# Minibinder substitutions at the surface of DMP19

The target was the DNA mimic protein DMP19 C-terminal domain-containing protein from Flavobacterium.

Target sequence: MNFIEKTLNNLCDMTADDVVQSMAKIYNEPIDRNKLLEYPQFIRDIIFLIDFDTEMNMQGDVLQNSIKEHVPNIITALGNIEANNESKILQEIYKRFQQNPDDEMIDKLYAKMYLYTDFDIWLLLDIYVEKQMKEYILKSNNENK

Starting minibinder: MRRREERIRRRRRLLIRVLRAFERIVGPEAADLLRDFLYRLYERFEEFFADKRGRFTDGDQDFLLARFLVVNASRFVNKFRRRR

The two are predicted to dock like this:
């Protein structure tokens, strides 16, 4: 049983913050991001936003290494947590990158996106996850009946 | 072989790099707490990968360690700032 399955089996005893923290194990027990389709959307969104946060802190972008294959998933996850400004900006960055990787506007667009004072990814994620885990628990209880 | 010593030195440099990036955000008292937290995580990371070195290259392990430390530092800083 992997860390995702263990988390899903224990949701009733966990806070949203606990669930988000448990998904950081993706760097201890790596799972191919393409295989995450087997899990609920909110689980995938957490992991892609962790990837977003780590790459932004390490590289200042999400267009280096293999994570660039998953930028559409990051855009979706940002939208799902209602980080709409960041989602729209990343969507424009990705479009420009696909047309011209050397587009000079890409760096300027990144500068508009990730501000600690105006954007709190972990707070937005906790709010989203709390709602999603409650819905998941309710659905799972009805199916077990 | 000297691979083990090189790996330890490289990983400690990664830890220090992550610490320096985030300690500027929280100030000197919280920087000590962050350092202690990250060193404990580094020890757990070493224990986890001791059995799996044949499955992952040194480069893959460094990539994973760096991101593991960064996500935990980012969350630590966020929680510290929210409590103030």
């Amino acid at each position: 049983m992997n860390f995702i399955e263990k988390t899903l089996n224990n949701l009733c005893d966990m806070t949203a913050d606990d669930v988000v923290q448990s998904m950081a194990k993706i760097y201890n027990e790596p799972i191919d991001r393409n295989k995450l389709l087997e899990y609920p959307q909110f689980i995938r969104d957490i992991i892609f936003l962790i990837d977003f946060d780590t790459e932004m802190n390490m590289q200042g972008d999400v267009l280096q290494n293999s994570i660039k294959e998953h930028v559409p998933n990051i855009i979706t996850a940002l939208g799902n947590i209602e980080a709409n400004n960041e989602s729209k900006i990343l969507q424009e960055i990705y479009k420009r990158f696909q047309q011209n990787p050397d587009d000079e506007m890409i760096d300027k667009l990144y500068a508009k996106m990730y501000l600690y004072t105006d954007f709190d990814i972990w707070l937005l994620l906790d709010i989203y996850v709390e709602k999603q885990m409650k819905e998941y628990i309710l659905k799972s209880n009805n199916e077990n009946k | 072989m000297r691979r083990r010593e090189e790996r330890i030195r490289r990983r400690r440099r990664l830890l220090i790099r992550v610490l320096r990036a985030f300690e500027r955000i929280v100030g000197p008292e919280a920087a000590d707490l962050l350092r202690d937290f990250l060193y404990r995580l580094y020890e757990r990371f070493e224990e986890f990968f001791a059995d799996k070195r044949g499955r992952f290259t040194d480069g893959d392990q460094d990539f994973l360690l760096a991101r593991f430390l960064v996500v935990n530092a980012s969350r630590f800083v966020n929680k510290f700032r929210r409590r103030r």

Every structure and every change in binding described here came from computation, not from measurement.

Mutant 1 was V70T+V71A+R81K. The binder's Val70 lay against target Thr54, Asn57 and Met58, Val71 nestled among target Ala24, Tyr27, Ile50 and Trp122, and Arg81 grazed target Tyr116. The result was a predicted loss. Thr70 kept Thr54 and Met58, but Ala71 reached only Tyr27, and binder Arg75 lost its hydrogen bonds to target Asp17 and Gln21. Underfilling the hydrophobic patch at position 71 was the likeliest cost.

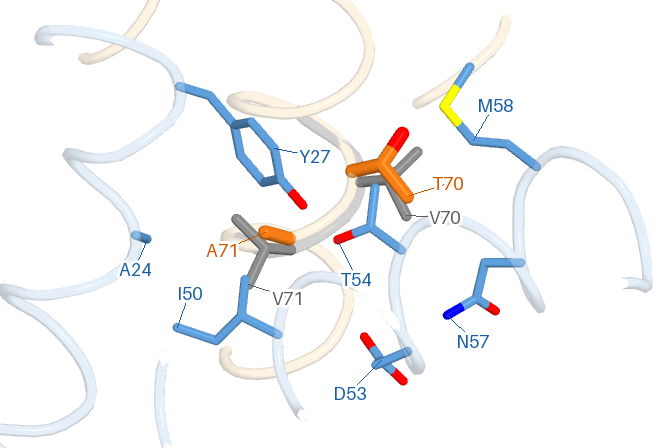
V71A and V70T near target Ala24, Tyr27, Ile50, Thr54 and Met58, with old side chains gray, new ones orange and target residues blue. Here and below, any dashes link polar atoms that lie close in one sampled model; the text counts only contacts that most of the models share.

Mutant 2 was A21H+V70T+N78S. Binder Ala21 had no stable partner, Val70 touched target Thr54, Asn57 and Met58, and Asn78 hydrogen-bonded to target Asp120 beside Trp122. This mutant outperformed the start in silico and became the current lead. His21 hydrogen-bonded to the side chain and backbone of target Asn57, while Ser78 preserved both partners and Thr70 held Thr54 and Met58. The histidine's added reach plausibly helped, though its effect was not isolated.

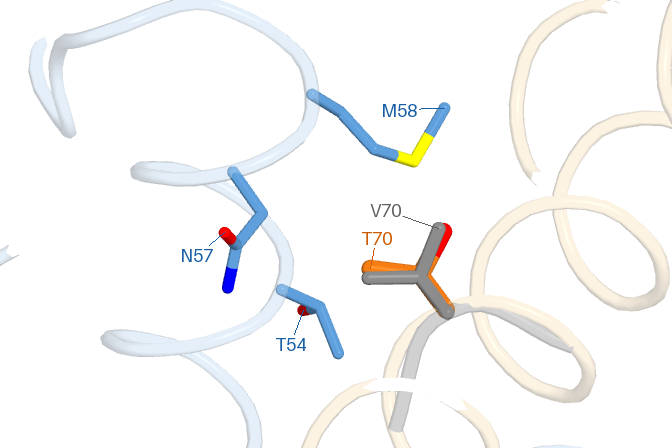
V70T beside target Thr54, Asn57 and Met58.

Mutant 3 was F49M+F68L+S74A. Binder Phe49 brushed target Tyr27 and Asn28, Phe68 rested against Asn28, and Ser74 hydrogen-bonded to target Asp53 and Trp122. A large predicted loss followed, and the binder could not be placed reliably. Alanine lacks the hydroxyl that made those hydrogen bonds, which made S74A a reasonable suspect.

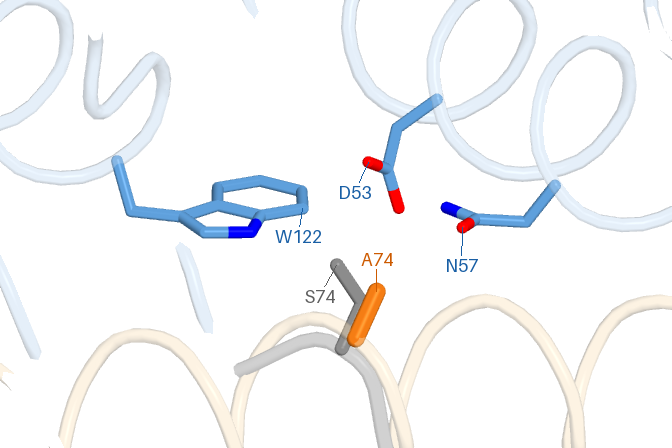
S74A overlaid on the lead's pose, with target Asp53, Asn57 and Trp122.

Mutant 4 was F48S+F49Q+R67F. Binder Phe48 contacted target Asn28, with Phe49 at the fringe, while Arg67 lay along target Tyr27, Thr54 and Met58 and formed a salt bridge with Glu55. The combination was predicted to be strongly deleterious, leaving no dependable model of the complex. Phenylalanine could not replace the salt bridge, and exchanging two aromatics for polar residues may also have loosened the binder's second helix.

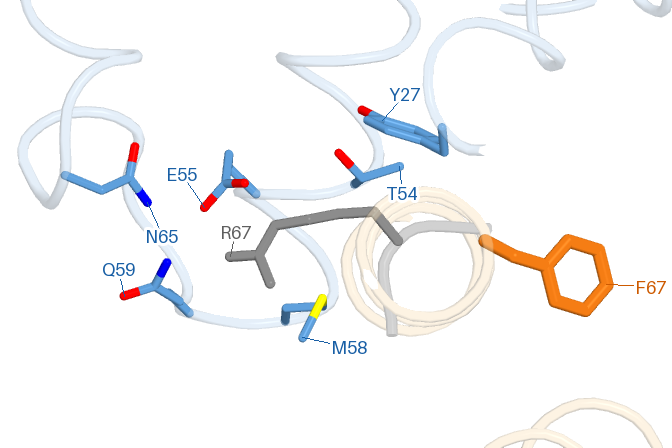
R67F overlaid on the lead's pose, near target Tyr27, Thr54, Glu55 and Met58.

Mutant 5 was F63L+T70R+R75P. Binder Phe63 skimmed target Glu55 and Asn65, and Thr70 sat against target Thr54 and Met58. Arg75 paired with target Asp17, hydrogen-bonded to Gln21 and touched Val20 and Trp122. The mutant badly underperformed in silico, with no trustworthy binding mode. Proline probably disturbed the third helix as well as removing the arginine's network, and a long side chain at 70 may have crowded the interface.

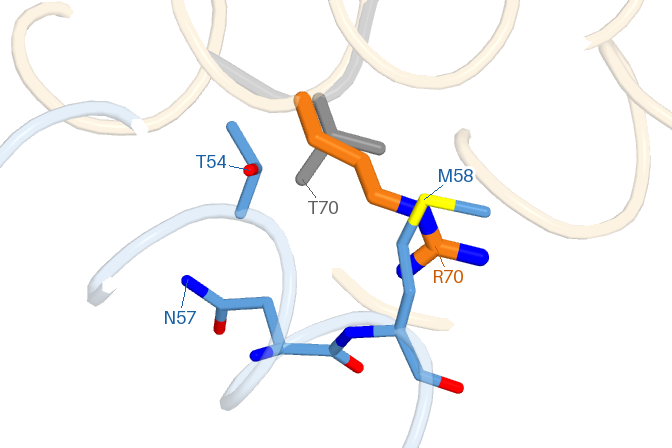
T70R overlaid on the lead's pose, with target Thr54, Asn57 and Met58.

Mutant 6 was F48H+F68L. Both binder phenylalanines leaned on target Asn28. The pair brought a predicted gain and was carried forward as the current lead. His48 kept that contact and added a hydrogen bond to the Asn28 backbone, while Leu68 touched both Tyr27 and Asn28. A ring with polar nitrogens seemed well suited to this polar edge. The result also suggested that F68L alone had not sunk mutant 3.

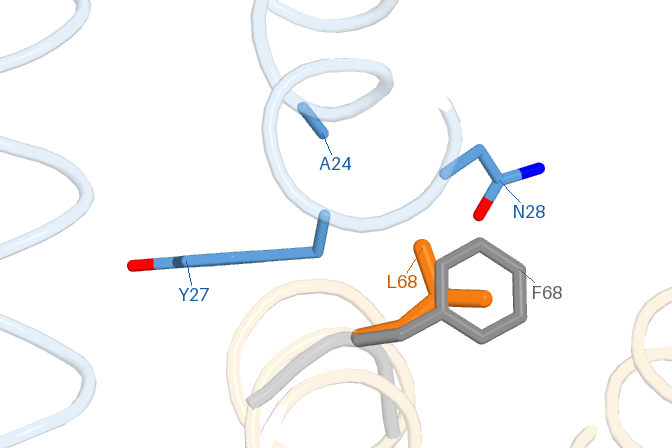
F68L next to target Ala24, Tyr27 and Asn28.

Mutant 7 was A50L+L64Q+R67K. Binder Ala50 made no lasting target contact, Leu64 covered target Tyr27 and Pro30, and Arg67 bridged to target Glu55. Predicted binding fell sharply. Lys67 retained the arginine's partners, but Gln64 lost Pro30, and Leu50 found no partner. Binder Leu68 also slipped off target Asn28, and Val71 off target Thr54. A polar amide was probably a poor cover for the tyrosine and proline rings.

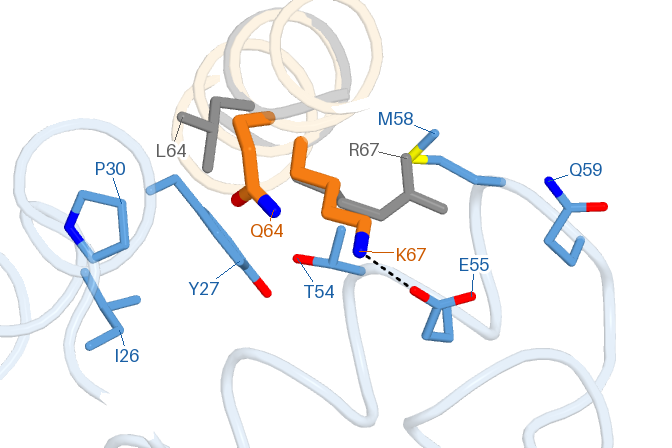
R67K and L64Q near target Tyr27, Pro30, Thr54, Glu55 and Met58.

Mutant 8 was L64Q+R67K, again replacing the binder's leucine over target Tyr27 and Pro30 and its arginine at Glu55. It gave a predicted loss, though a milder one. Gln64 only grazed Tyr27, and binder Phe56 left Pro30, which new contacts with target Tyr116 apparently did not offset. Comparison with mutant 7 suggested that A50L had carried its own cost, perhaps through packing within the binder.

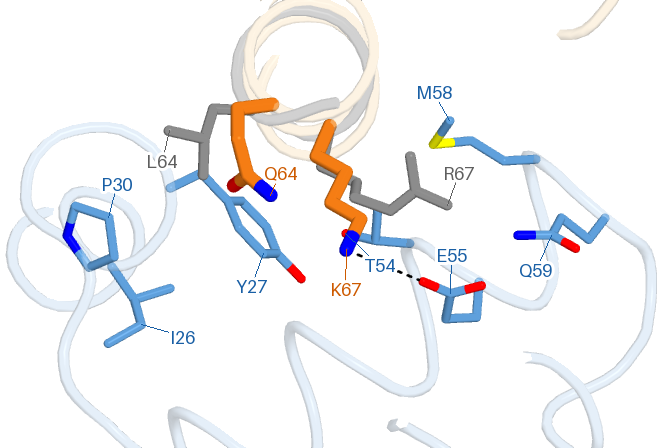
R67K and L64Q with target Ile26, Tyr27, Pro30, Glu55 and Met58.

Mutant 9 was H48F+F56V+S78E. Binder His48 hydrogen-bonded to the backbone of target Asn28, Phe56 reached from a loop to target Pro30, and Ser78 hydrogen-bonded to target Asp120. The predicted loss was severe, and the binder's position became uncertain. Earlier leads had accommodated Phe48, so suspicion fell on the other two substitutions. Glutamate would be expected to repel Asp120, and valine may have been too short to reach Pro30.

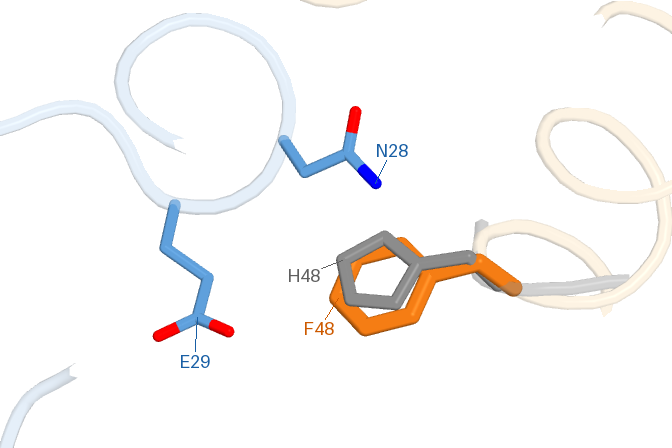
H48F overlaid on the lead's pose, beside target Asn28 and Glu29.

Mutant 10 was F56L+A66E+R82P. Binder Phe56 touched target Pro30, Ala66 touched target Met58, and Arg82 formed salt bridges with target Asp120 and Asp126 beside Leu123. In silico, it fell far short of the current lead. The binder shifted, and none of the new residues held a stable target contact. Removing a positive charge and adding a negative one likely suited this acidic surface poorly.

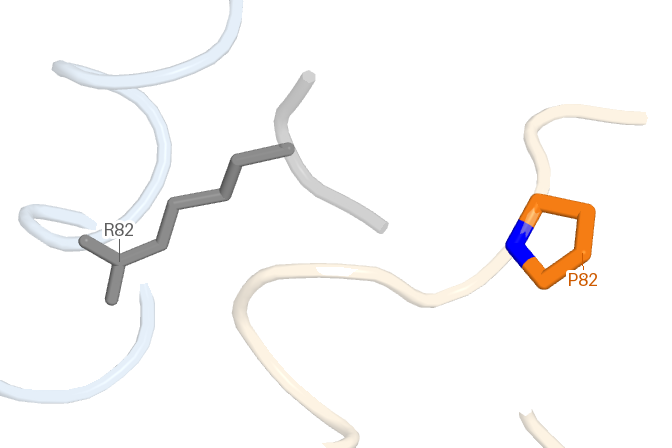
R82P, with the earlier binder overlaid on the new pose and no target residue close enough to draw.

Mutant 11 was R44E+R67K. Binder Arg44 had no regular target partner, whereas Arg67 spanned target Tyr27, Thr54, Met58 and Glu55. The pair was predicted to be roughly neutral, and the current lead stayed. Glu44 remained unengaged, and Lys67 kept all of the arginine's partners, although binder Val71 lost target Thr54. Lysine thus seemed an adequate substitute, pointing to L64Q as the main liability in mutant 8.

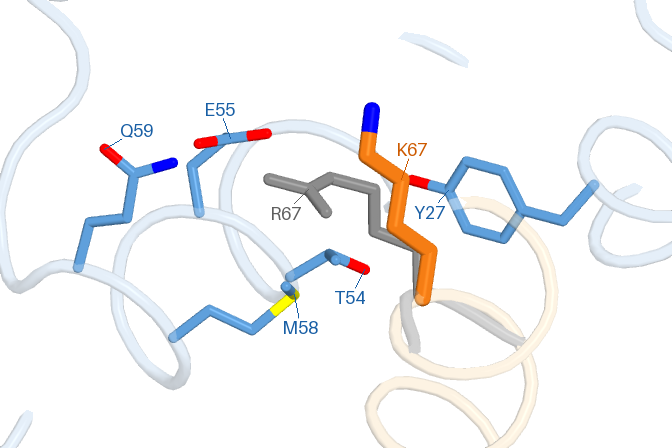
R67K among target Tyr27, Thr54, Glu55, Met58 and Gln59.

Mutant 12 was T70Q+S74W+S78H. Binder Thr70 fitted against target Thr54, Asn57 and Met58, Ser74 hydrogen-bonded to target Asp53 and Trp122, and Ser78 to target Asp120. These substitutions were predicted to be highly deleterious, and no credible docked arrangement emerged. All three enlarged side chains on the same helical face, so crowding was the probable cause, especially with tryptophan in a serine's place.

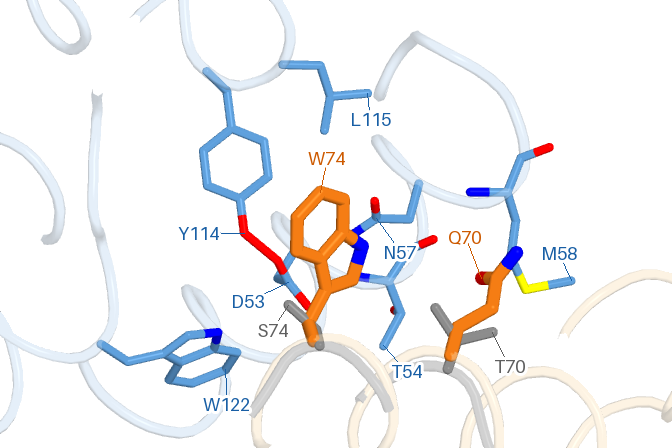
T70Q and S74W overlaid on the lead's pose, near target Asp53, Thr54, Asn57, Met58 and Trp122.

Mutant 13 was R67L+K79H. Binder Arg67 and Lys79 formed salt bridges with target Glu55 and Asp17, respectively. The outcome was a steep predicted loss, without a reliable structure for the complex. Leucine is uncharged and histidine mostly so at neutral pH, so both ion pairs were probably forfeited.

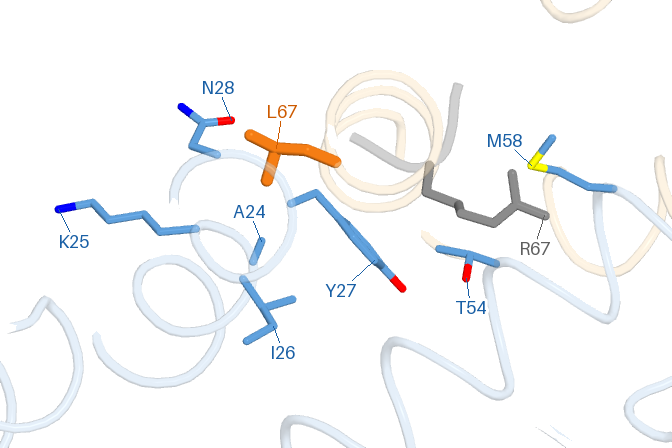
R67L overlaid on the lead's pose, near target Tyr27, Thr54 and Met58.

Mutant 14 was R67K+N72L. Binder Arg67 paired with target Glu55, and Asn72 hydrogen-bonded to target Gln21. This mutant underperformed the current lead in silico. Lys67 again kept its salt bridge, but Leu72 merely brushed target Gln21 and Ala24. Binder His48 also lost target Asn28, and Ala66 lost target Met58. Since lysine had been tolerated in mutant 11, the missing amide at 72 was the likelier cause.

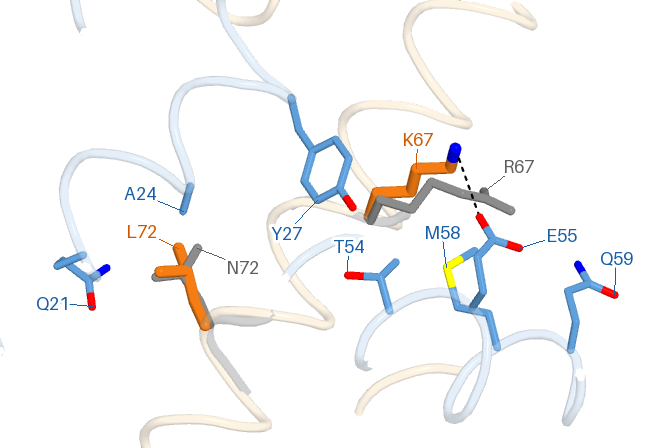
R67K and N72L with target Gln21, Ala24, Tyr27, Glu55 and Met58.

Mutant 15 was F22L+A66I+R67E. Binder Phe22 rested against target Asn57, Ala66 against target Met58, and Arg67 bridged to target Glu55. Modelled binding dropped drastically, and the pose could not be settled. The charge reversal presumably turned attraction to Glu55 into repulsion, though a bulkier residue at 66 or a smaller one at 22 may have contributed.

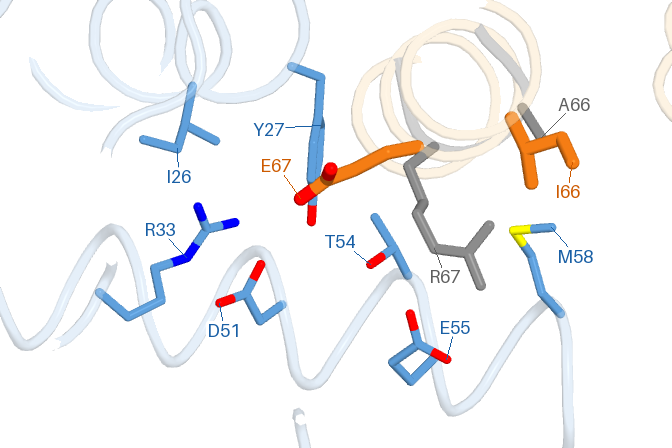
R67E and A66I overlaid on the lead's pose, near target Tyr27, Asp51, Thr54, Glu55 and Met58.

Mutant 16 was F56M+A66V+R75K. Binder Phe56 met target Pro30, Ala66 met target Met58, and Arg75 engaged target Asp17, Val20, Gln21 and Trp122. The trio produced a large predicted loss. Met56 and Val66 kept their partners, and Lys75 formed salt bridges with Asp17 and Asp126, but lost the hydrogen bonds to Gln21 and the Asp17 backbone. Binder Leu68 also left target Tyr27 and Asn28. Charge alone may not have replaced arginine's branched hydrogen-bonding group, although the other substitutions could share the blame.

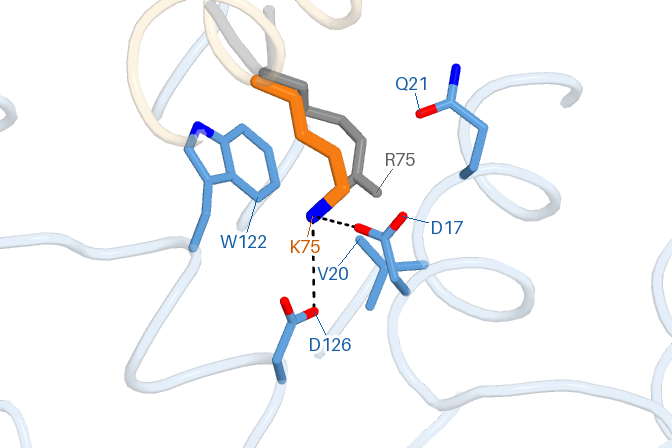
R75K among target Asp17, Val20, Gln21, Trp122 and Asp126.

The best design overall was mutant 6, which carried A21H+F48H+F68L+V70T+N78S relative to the start. It far outperformed the starting minibinder in silico, and its interface was predicted with confidence.

Final sequence: MRRREERIRRRRRLLIRVLRHFERIVGPEAADLLRDFLYRLYERFEEHFADKRGRFTDGDQDFLLARLLTVNASRFVSKFRRRR

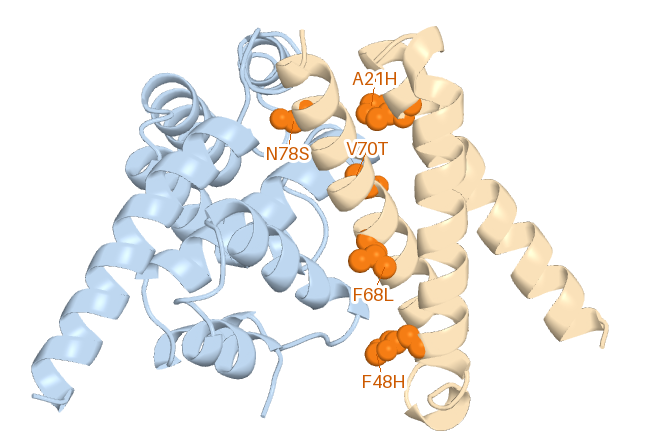
The final complex, with the target pale blue, the binder pale orange and side chains that differ from the start as orange spheres.

For this target, the predictions favored a binder whose third helix carried most of the interface and offered positive charges to the acidic residues. That meant arginine or lysine at binder position 67 for target Glu55, Arg75 and Lys79 for target Asp17, and Arg82 for target Asp120 and Asp126. Between the charges, the favored designs were hydrophobic: binder Val71 filled the patch at target Tyr27, Ile50 and Trp122, Leu64 and Leu68 covered Tyr27, and Phe56 and Leu64 met target Pro30.

Close to the target, the predictions favored small residues, with binder Ala66 and Thr70 against target Met58, Ser74 at target Asp53 and Trp122, and Ser78 at target Asp120. Around the rim, they favored hydrogen-bonding side chains: binder His21 for target Asn57, His48 for target Asn28 and Asn72 for target Gln21.

Because substitutions were always made in groups, the cautions remained inferences. The predictions disfavored lost positive charges or added negative ones at the interface, prolines in the third helix, and bulk at binder positions 50, 66, 70, 74 and 78. They also argued against alanine at 71 or 74, a polar residue at 64, and leucine in place of Asn72.